How do you grip a surface that is part grease and part charge? On this Streptomyces toxin of the type II RelE/ParE family, the site combines hydrophobic helix faces with a strand that offers backbone hydrogen bonds and a lysine. A binder has to cover the first while finding polar partners for the second.

The target: MYKLRYSPPVEAVWDSLPDQARDEFTRAIAAACDDPWKHTKPRGEDPRDVRRILHLQHTVAGLLIMEAATFGRIYVDSLDYLS

The starting nanobody: QVQLAESGGGLVQPGGSLRLSCSASGGLSGIIMLGWYRQAPGKQRELVASINGVDPGTTNYADSVKGRFTISRDNVEKRVYLEMNNLKPEDTAVYYCNADRVFSEYWGQGTQVTVSS

Predicted starting complex, target first:
């Protein structure tokens, strides 16, 4: 189980998304927080690359999987609206 | 915003049971993860149990509590529960309710659980 972290620029994109895009991202990111390795694609060729891509119908996000002593984290380092 | 408040903590003998409750003012809409954490004196806060906010059939438990503790939620009452059975002295801790939205995190104030004869 992973906790979600993000940057202010990503939050600004989130705040501007229409409801359909927000709902889609919410469902996908909830699944990724449960098991990011199953629910995202690696950015590079290595399936264990901690840099992940979440490509949805309405958005694409760059994610970074980070392990920690008590629980893992997913850092959303980019979020783009596709329409 | 979500405000979380725990209740149901107390003193109980080994082998006993407690049910913790967490109320979520502002509701559970948009929550991606709900959980219970605990912190014993001198130790780091640790995950006890979590439940996926979107797929409520998906739960996780710390190995030390599997088969003894059950997390559940009630969307109508806007509550999260932790049913604790067969309690042991090592379960003694402050228990915290936690909730995440996509870009927000919320914690309760904690409730003390003490397991002692």
């Amino acid at each position: 189980m992973y906790k979600l972290r993000y940057s202010p620029p990503v939050e600004a994109v989130w705040d501007s998304l229409p409801d359909q895009a927000r709902d889609e991202f919410t469902r996908a990111i909830a699944a990724a927080c449960d098991d990011p390795w199953k629910h995202t694609k690696p950015r590079g060729e290595d399936p264990r690359d901690v840099r992940r891509i979440l490509h949805l119908q309405h958005t694409v996000a760059g994610l970074l999987i980070m392990e920690a002593a008590t629980f893992g984290r997913i850092y959303v380092d980019s979020l783009d609206y596709l329409s | 915003q979500v405000q979380l408040a725990e209740s149901g903590g107390g003193l109980v003998q080994p082998g006993g049971s407690l049910r913790l409750s967490c109320s979520a003012s502002g509701g559970l809409s948009g929550i991606i993860m709900l959980g219970w954490y605990r912190q014993a004196p001198g130790k780091q806060r640790e995950l006890v149990a979590s439940i996926n906010g979107v797929d409520p059939g998906t739960t996780n438990y710390a190995d030390s509590v599997k088969g003894r503790f059950t997390i559940s939620r009630d969307n109508v009452e806007k509550r999260v529960y932790l049913e604790m059975n067969n309690l042991k002295p090592e379960d003694t801790a402050v228990y915290y309710c936690n909730a995440d939205r996509v870009f927000s995190e919320y914690w309760g104030q904690g409730t003390q659980v003490t397991v002692s004869s």

Residues are numbered sequentially along each chain, without an antibody numbering scheme. Every structure and outcome here is a model's prediction, unverified by measurement. Each trial makes substitutions in the template, the best design so far.

Binder F103 in CDR3 rests against target Y6, V10 and W14, with a backbone hydrogen bond to Y6. Would F103L be a step backward? No, it is a large predicted step forward, and becomes the template. Leucine keeps the hydrogen bond and touches target Y6, E11 and W14, while binder V102 shifts from target T26 to Y6. A compact aliphatic side chain probably fits here better than a ring.

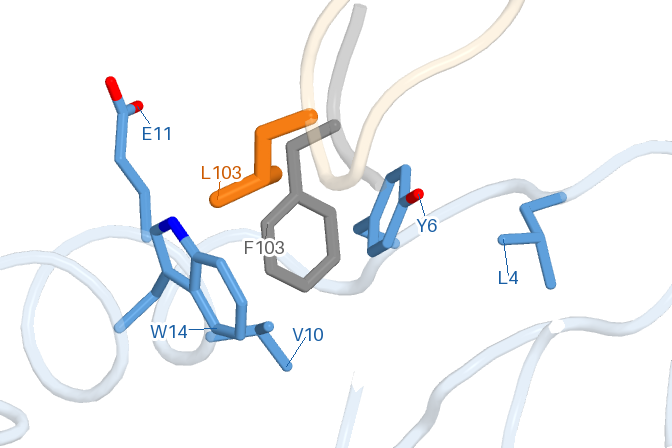
F103L, with the old side chain gray, the new one orange, and target Y6, V10, E11 and W14 blue. Only one of the repeated predictions is pictured each time, with dashes for its possible hydrogen bonds; only those that persist from model to model count as bonds in the text.

Binder I32 in CDR1 touches target I29 and A30, V54 in CDR2 touches R27 and A30, and V102 touches Y6, W14 and F25. Would I32F/V54Q/V102P be preferred over the template? No, the template is predicted to bind far better. The variant has no reliable placement, so the cause is unclear, though three hydrophobic contacts are altered at once.

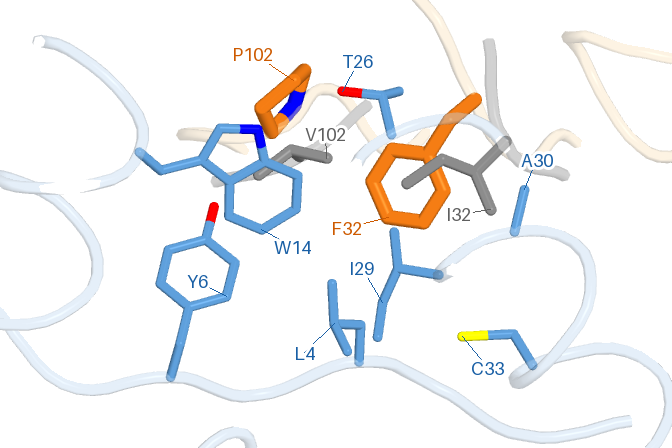
I32F and V102P near target Y6, W14, I29 and A30.

Binder L28 in CDR1 has no lasting contact, while L103 lies against target Y6, E11 and W14. Does L28G/L103F make the binder stickier? No, much less sticky in the model. The ring adds target V10, but binder V102 slips off Y6. Undoing the first substitution could explain the loss by itself.

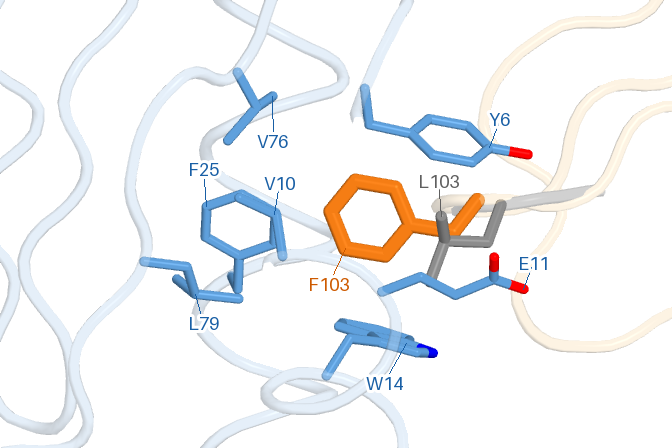
L103F beside target Y6, V10, E11 and W14.

Binder S50 in CDR2 only grazes target M1. Would S50I set the design back? No, the prediction is more like standing still, and the template stays. Isoleucine meets target M1 and F71, but other contacts rearrange, with binder M33 leaving target C33. Gains and losses may cancel.

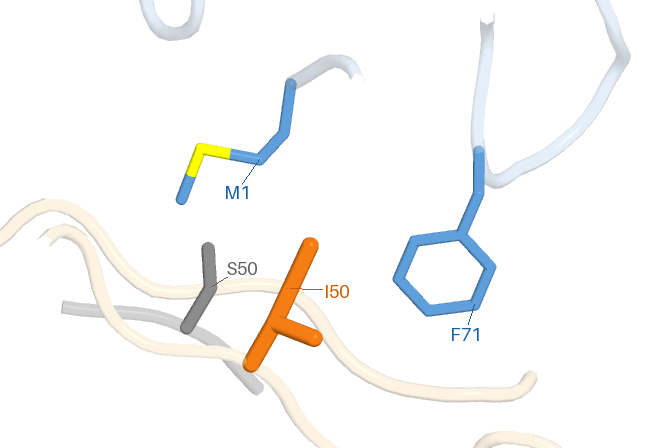
S50I with target M1 and F71.

Binder D100 in CDR3 forms a salt bridge with target K3. Would D100E be favored over the template? No, neither is predicted to bind better, so it is not kept. The longer acid retains the bridge and hydrogen-bonds to the backbone of target L4, apparently for no net benefit.

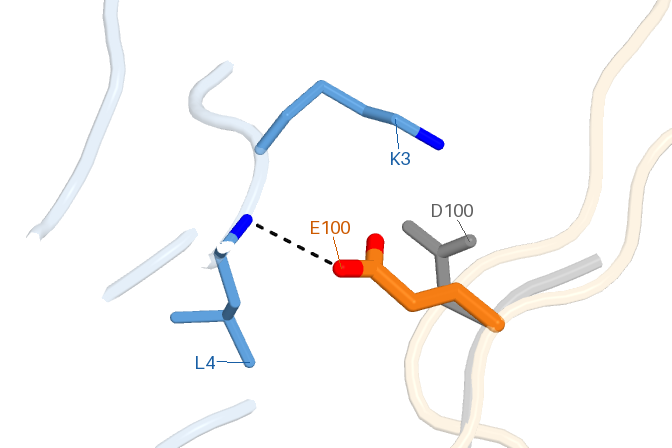
D100E with target K3 and L4.

Binder N52 in CDR2 hydrogen-bonds to target D34 and the A30 backbone, D100 pairs with K3, and R101 brushes Y6. Does N52G/D100N/R101N give a stickier binder? No, a far less sticky one by prediction. The hydrogen bonds and salt bridge disappear and the nanobody shifts, plausibly because it loses polar anchors in two loops together.

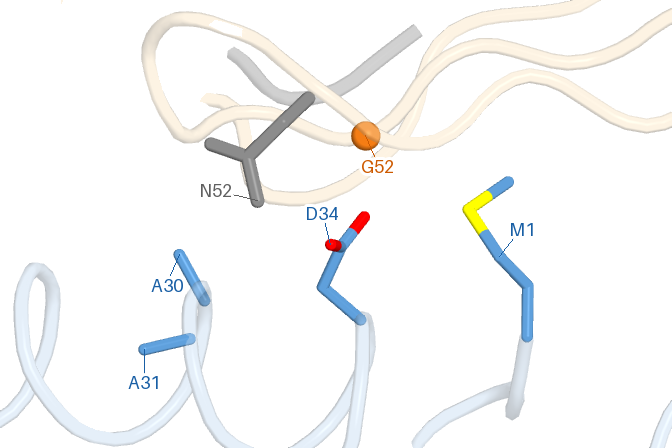
N52G near target M1, A30 and D34.

Binder G30 skims target T26, L103 sits against Y6, E11 and W14, and E105 in CDR3 forms a salt bridge with K3. Would G30S/L103F/E105Q be a step backward? Yes, predicted binding worsens greatly. Serine adds little, and neutral glutamine hardly reaches target K3. The lost charge may matter, but the returning phenylalanine is already a sufficient suspect.

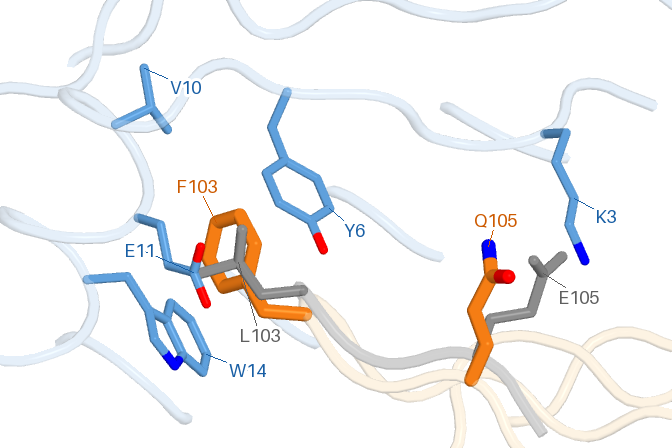
L103F and E105Q with target K3, Y6, E11 and W14.

Binder S50 and R101 lightly touch target M1 and Y6 respectively, while L103 contacts Y6, E11 and W14. Would S50M/R101F/L103W be preferred? No, the model strongly favors the template. Methionine reaches target M1 and K3, phenylalanine grazes L4, and tryptophan keeps leucine's partners. The contacts don't explain the loss, although another ring at 103 may fit poorly.

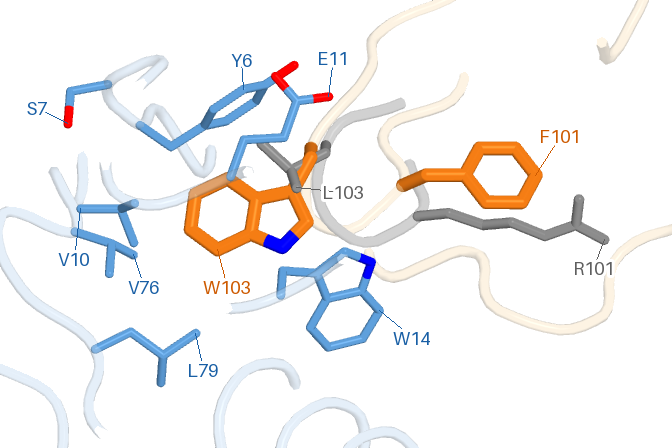
L103W and R101F near target Y6, V10, E11 and W14.

Binder N52 hydrogen-bonds to the target's A30 backbone and acidic D34. Does N52K make the binder stickier? No, it is predicted to be much less sticky, and the model cannot dock it with confidence. Despite the nearby negative charge, lysine probably cannot reproduce the short amide's fit against the helix.

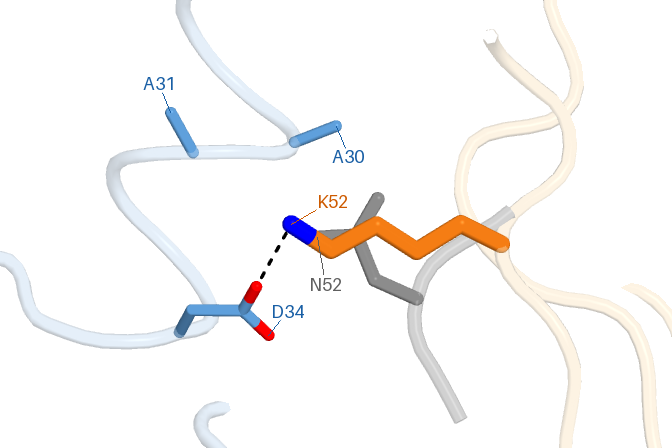
N52K near target A30, A31 and D34.

Binder I32 contacts target I29 and A30, T58 in CDR2 rests on D34, and D100 pairs with K3. Would I32V/T58K/D100E lose ground? No, it is a predicted step forward, and all three enter the template. Valine touches target L4 and A30, lysine lies against D34, and glutamate adds packing and a backbone hydrogen bond at L4. Binder N52 gives up its bond to target D34. Since D100E alone was neutral, the gain probably involves the other changes, perhaps a positive charge near the acid.

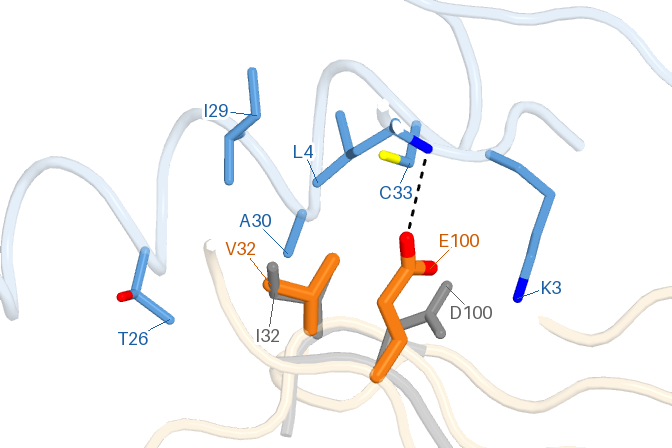
I32V and D100E with target K3, L4, I29 and A30.

Binder K58 lies against target D34, and V102 against Y6, W14 and F25. Would K58L/V102F engage the target better? No, the template is predicted to bind far better. Leucine still touches target D34 and phenylalanine reaches V10 and V76, but binder L103 loses its backbone bond to target Y6. The ring may push CDR3 off the strand, and removing the charge could also cost something.

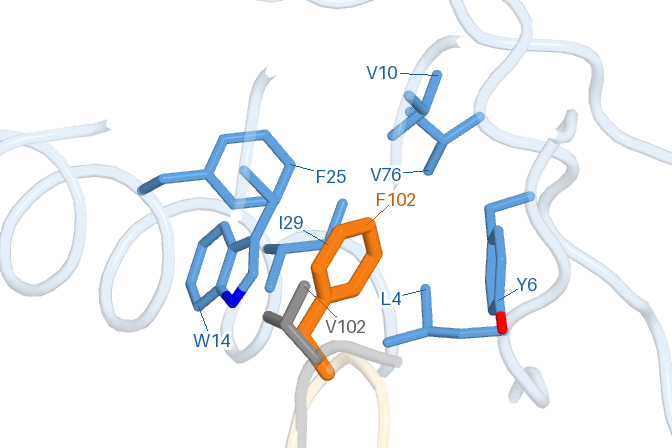
V102F among target Y6, V10, W14, F25 and V76.

Binder V54 sits on target A30. Does V54L add stickiness? No, the modelled binder is less sticky. Leucine contacts target R27 instead, suggesting that the shorter valine nestles better against this helix.

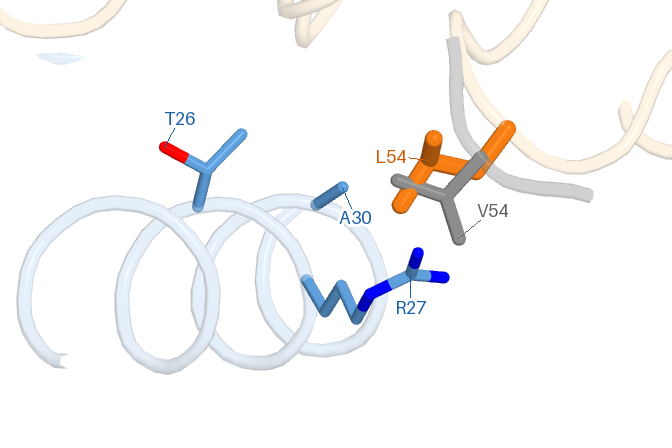
V54L with target T26, R27 and A30.

Binder N52 touches target A30 and hydrogen-bonds to its backbone, while R101 brushes Y6. Would N52V/R101I be a setback? Yes, a large one for predicted binding. Isoleucine remains peripheral. Valine contacts target A30, C33 and D34 but cannot donate a side-chain hydrogen bond, and binder V54 leaves target A30. As with glycine and lysine, the missing amide is a likely factor.

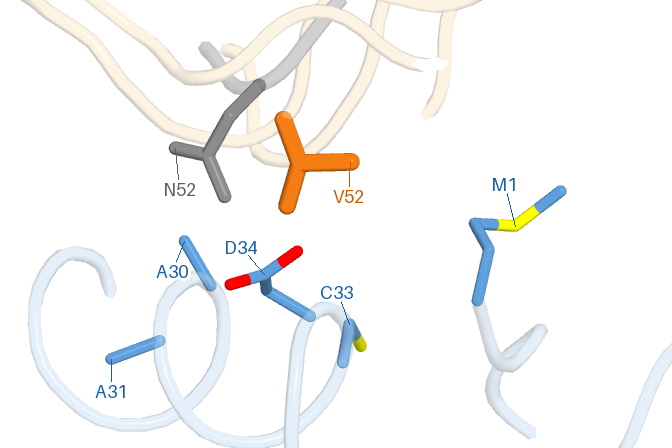
N52V with target A30, C33 and D34.

In CDR3, R101 grazes target Y6, V102 meets Y6, W14 and F25, and L103 meets Y6, E11 and W14. Would R101Y/V102I/L103F be chosen over the template? No, its predicted binding is far weaker. Tyrosine and isoleucine keep the old partners, but position 103 loses its backbone bond to target Y6. The added bulk may crowd the loop.

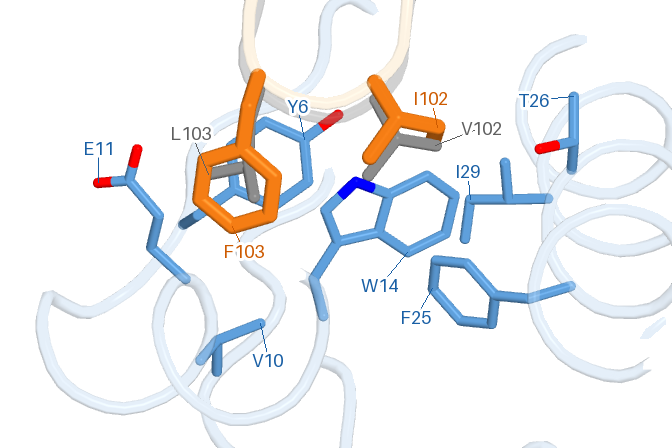
V102I and L103F against target Y6, V10, W14 and F25.

Binder E100 engages target K3 and L4, and L103 covers Y6, E11 and W14. Does E100S/L103G stick better? No, much worse in the model. Serine holds no lasting contact, and glycine keeps only the backbone bond. A new backbone bond from binder S104 to target Y6 seemingly cannot replace the lost salt bridge and packing.

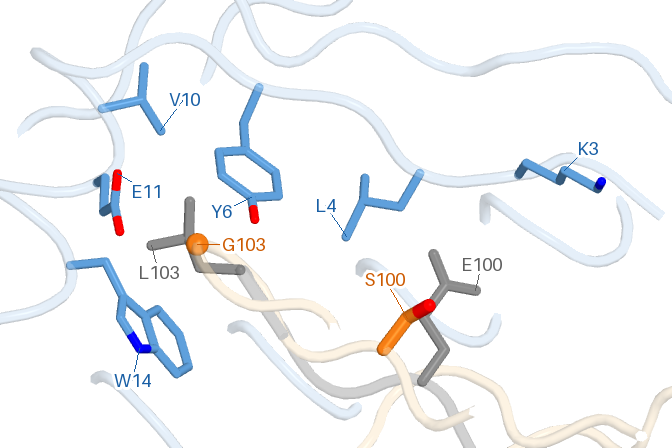
L103G and E100S near target K3, L4, Y6 and W14.

Binder M33 in CDR1 only skims target M1 and C33, and S50 skims M1. Would M33S/S50I be a step backward? No, a predicted step forward, and this becomes the template. Serine hydrogen-bonds to target K3, while isoleucine contacts M1, K3 and F71. S50I alone was neutral in an earlier template, so shrinking residue 33 may make room for it, though the serine could help independently.

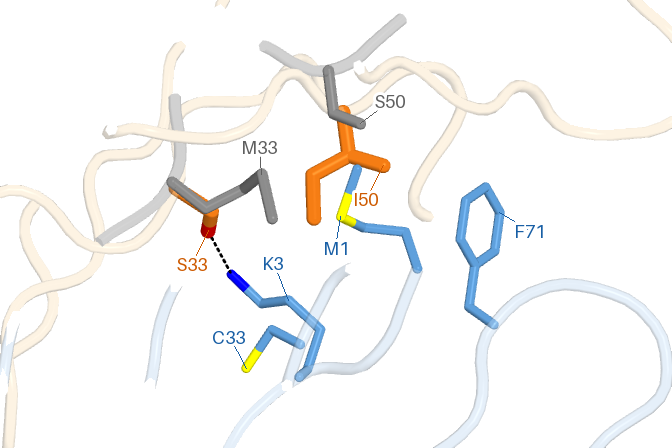
S50I and M33S with target M1, K3, C33 and F71.

Binder V32 touches target L4 and A30, and V54 touches A30. Would V32A/V54L be preferred? No, the template is expected to bind far better. Alanine loses target L4, leucine extends to R27, and binder E100 packs less against target K3. V54L was already unfavorable alone, and a gap at 32 probably adds to the cost.

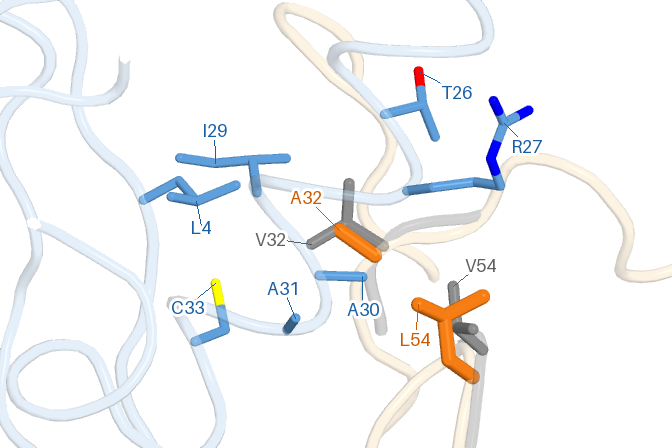
V32A and V54L near target L4, R27 and A30.

Binder V32 contacts target L4 and A30, T59 brushes M1, and V102 contacts Y6, W14 and F25. Does V32M/T59Y/V102L make the binder stickier? No, far less sticky by prediction, with no trustworthy arrangement to inspect. All three side chains grow, so crowding is plausible, but none can be singled out.

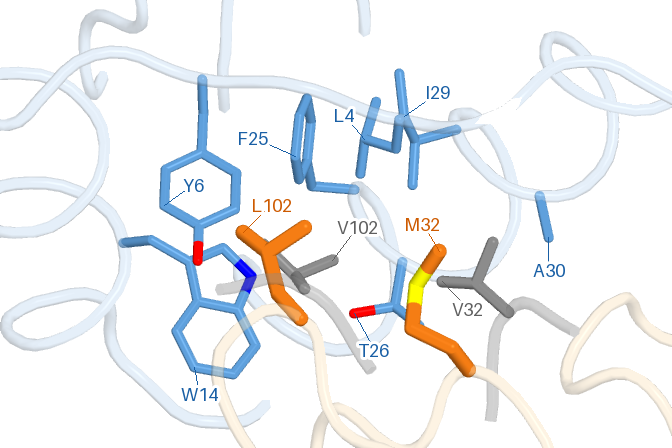
V102L and V32M near target L4, Y6, W14, F25 and A30.

The best design overall carries I32V/M33S/S50I/T58K/D100E/F103L. It has a confidently modelled interface and is predicted to bind far better than the start.

Its sequence: QVQLAESGGGLVQPGGSLRLSCSASGGLSGIVSLGWYRQAPGKQRELVAIINGVDPGKTNYADSVKGRFTISRDNVEKRVYLEMNNLKPEDTAVYYCNAERVLSEYWGQGTQVTVSS

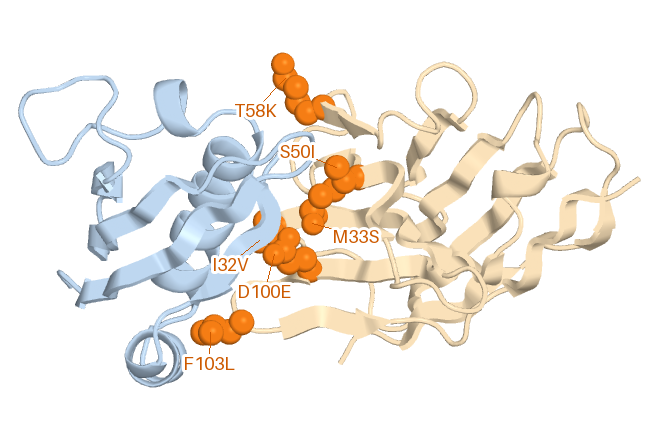
The final complex, with the target pale blue, the binder pale orange and side chains that differ from the start as orange spheres.

The predictions favor modest aliphatic side chains on this target's hydrophobic patches. Binder L103 and V102 cover the area around target Y6 and W14, with the backbone of 103 bonded to the strand. Valines at binder 32 and 54 sit against target A30, and I50, paired with a small S33, covers target M1 and F71.

For the polar features, the model favors surrounding target K3 with acids at binder 100 and 105 and hydrogen bonds from S33 and N98. It also favors asparagine at 52 for the target's A30 backbone, and accepts lysine at 58 beside target D34. The clearest things to avoid are phenylalanine at 103, leucine at 54 and lysine at 52. Enlarging 102, stripping the side chain from 103 and removing the acids also look unfavorable, though those were tried only alongside other substitutions.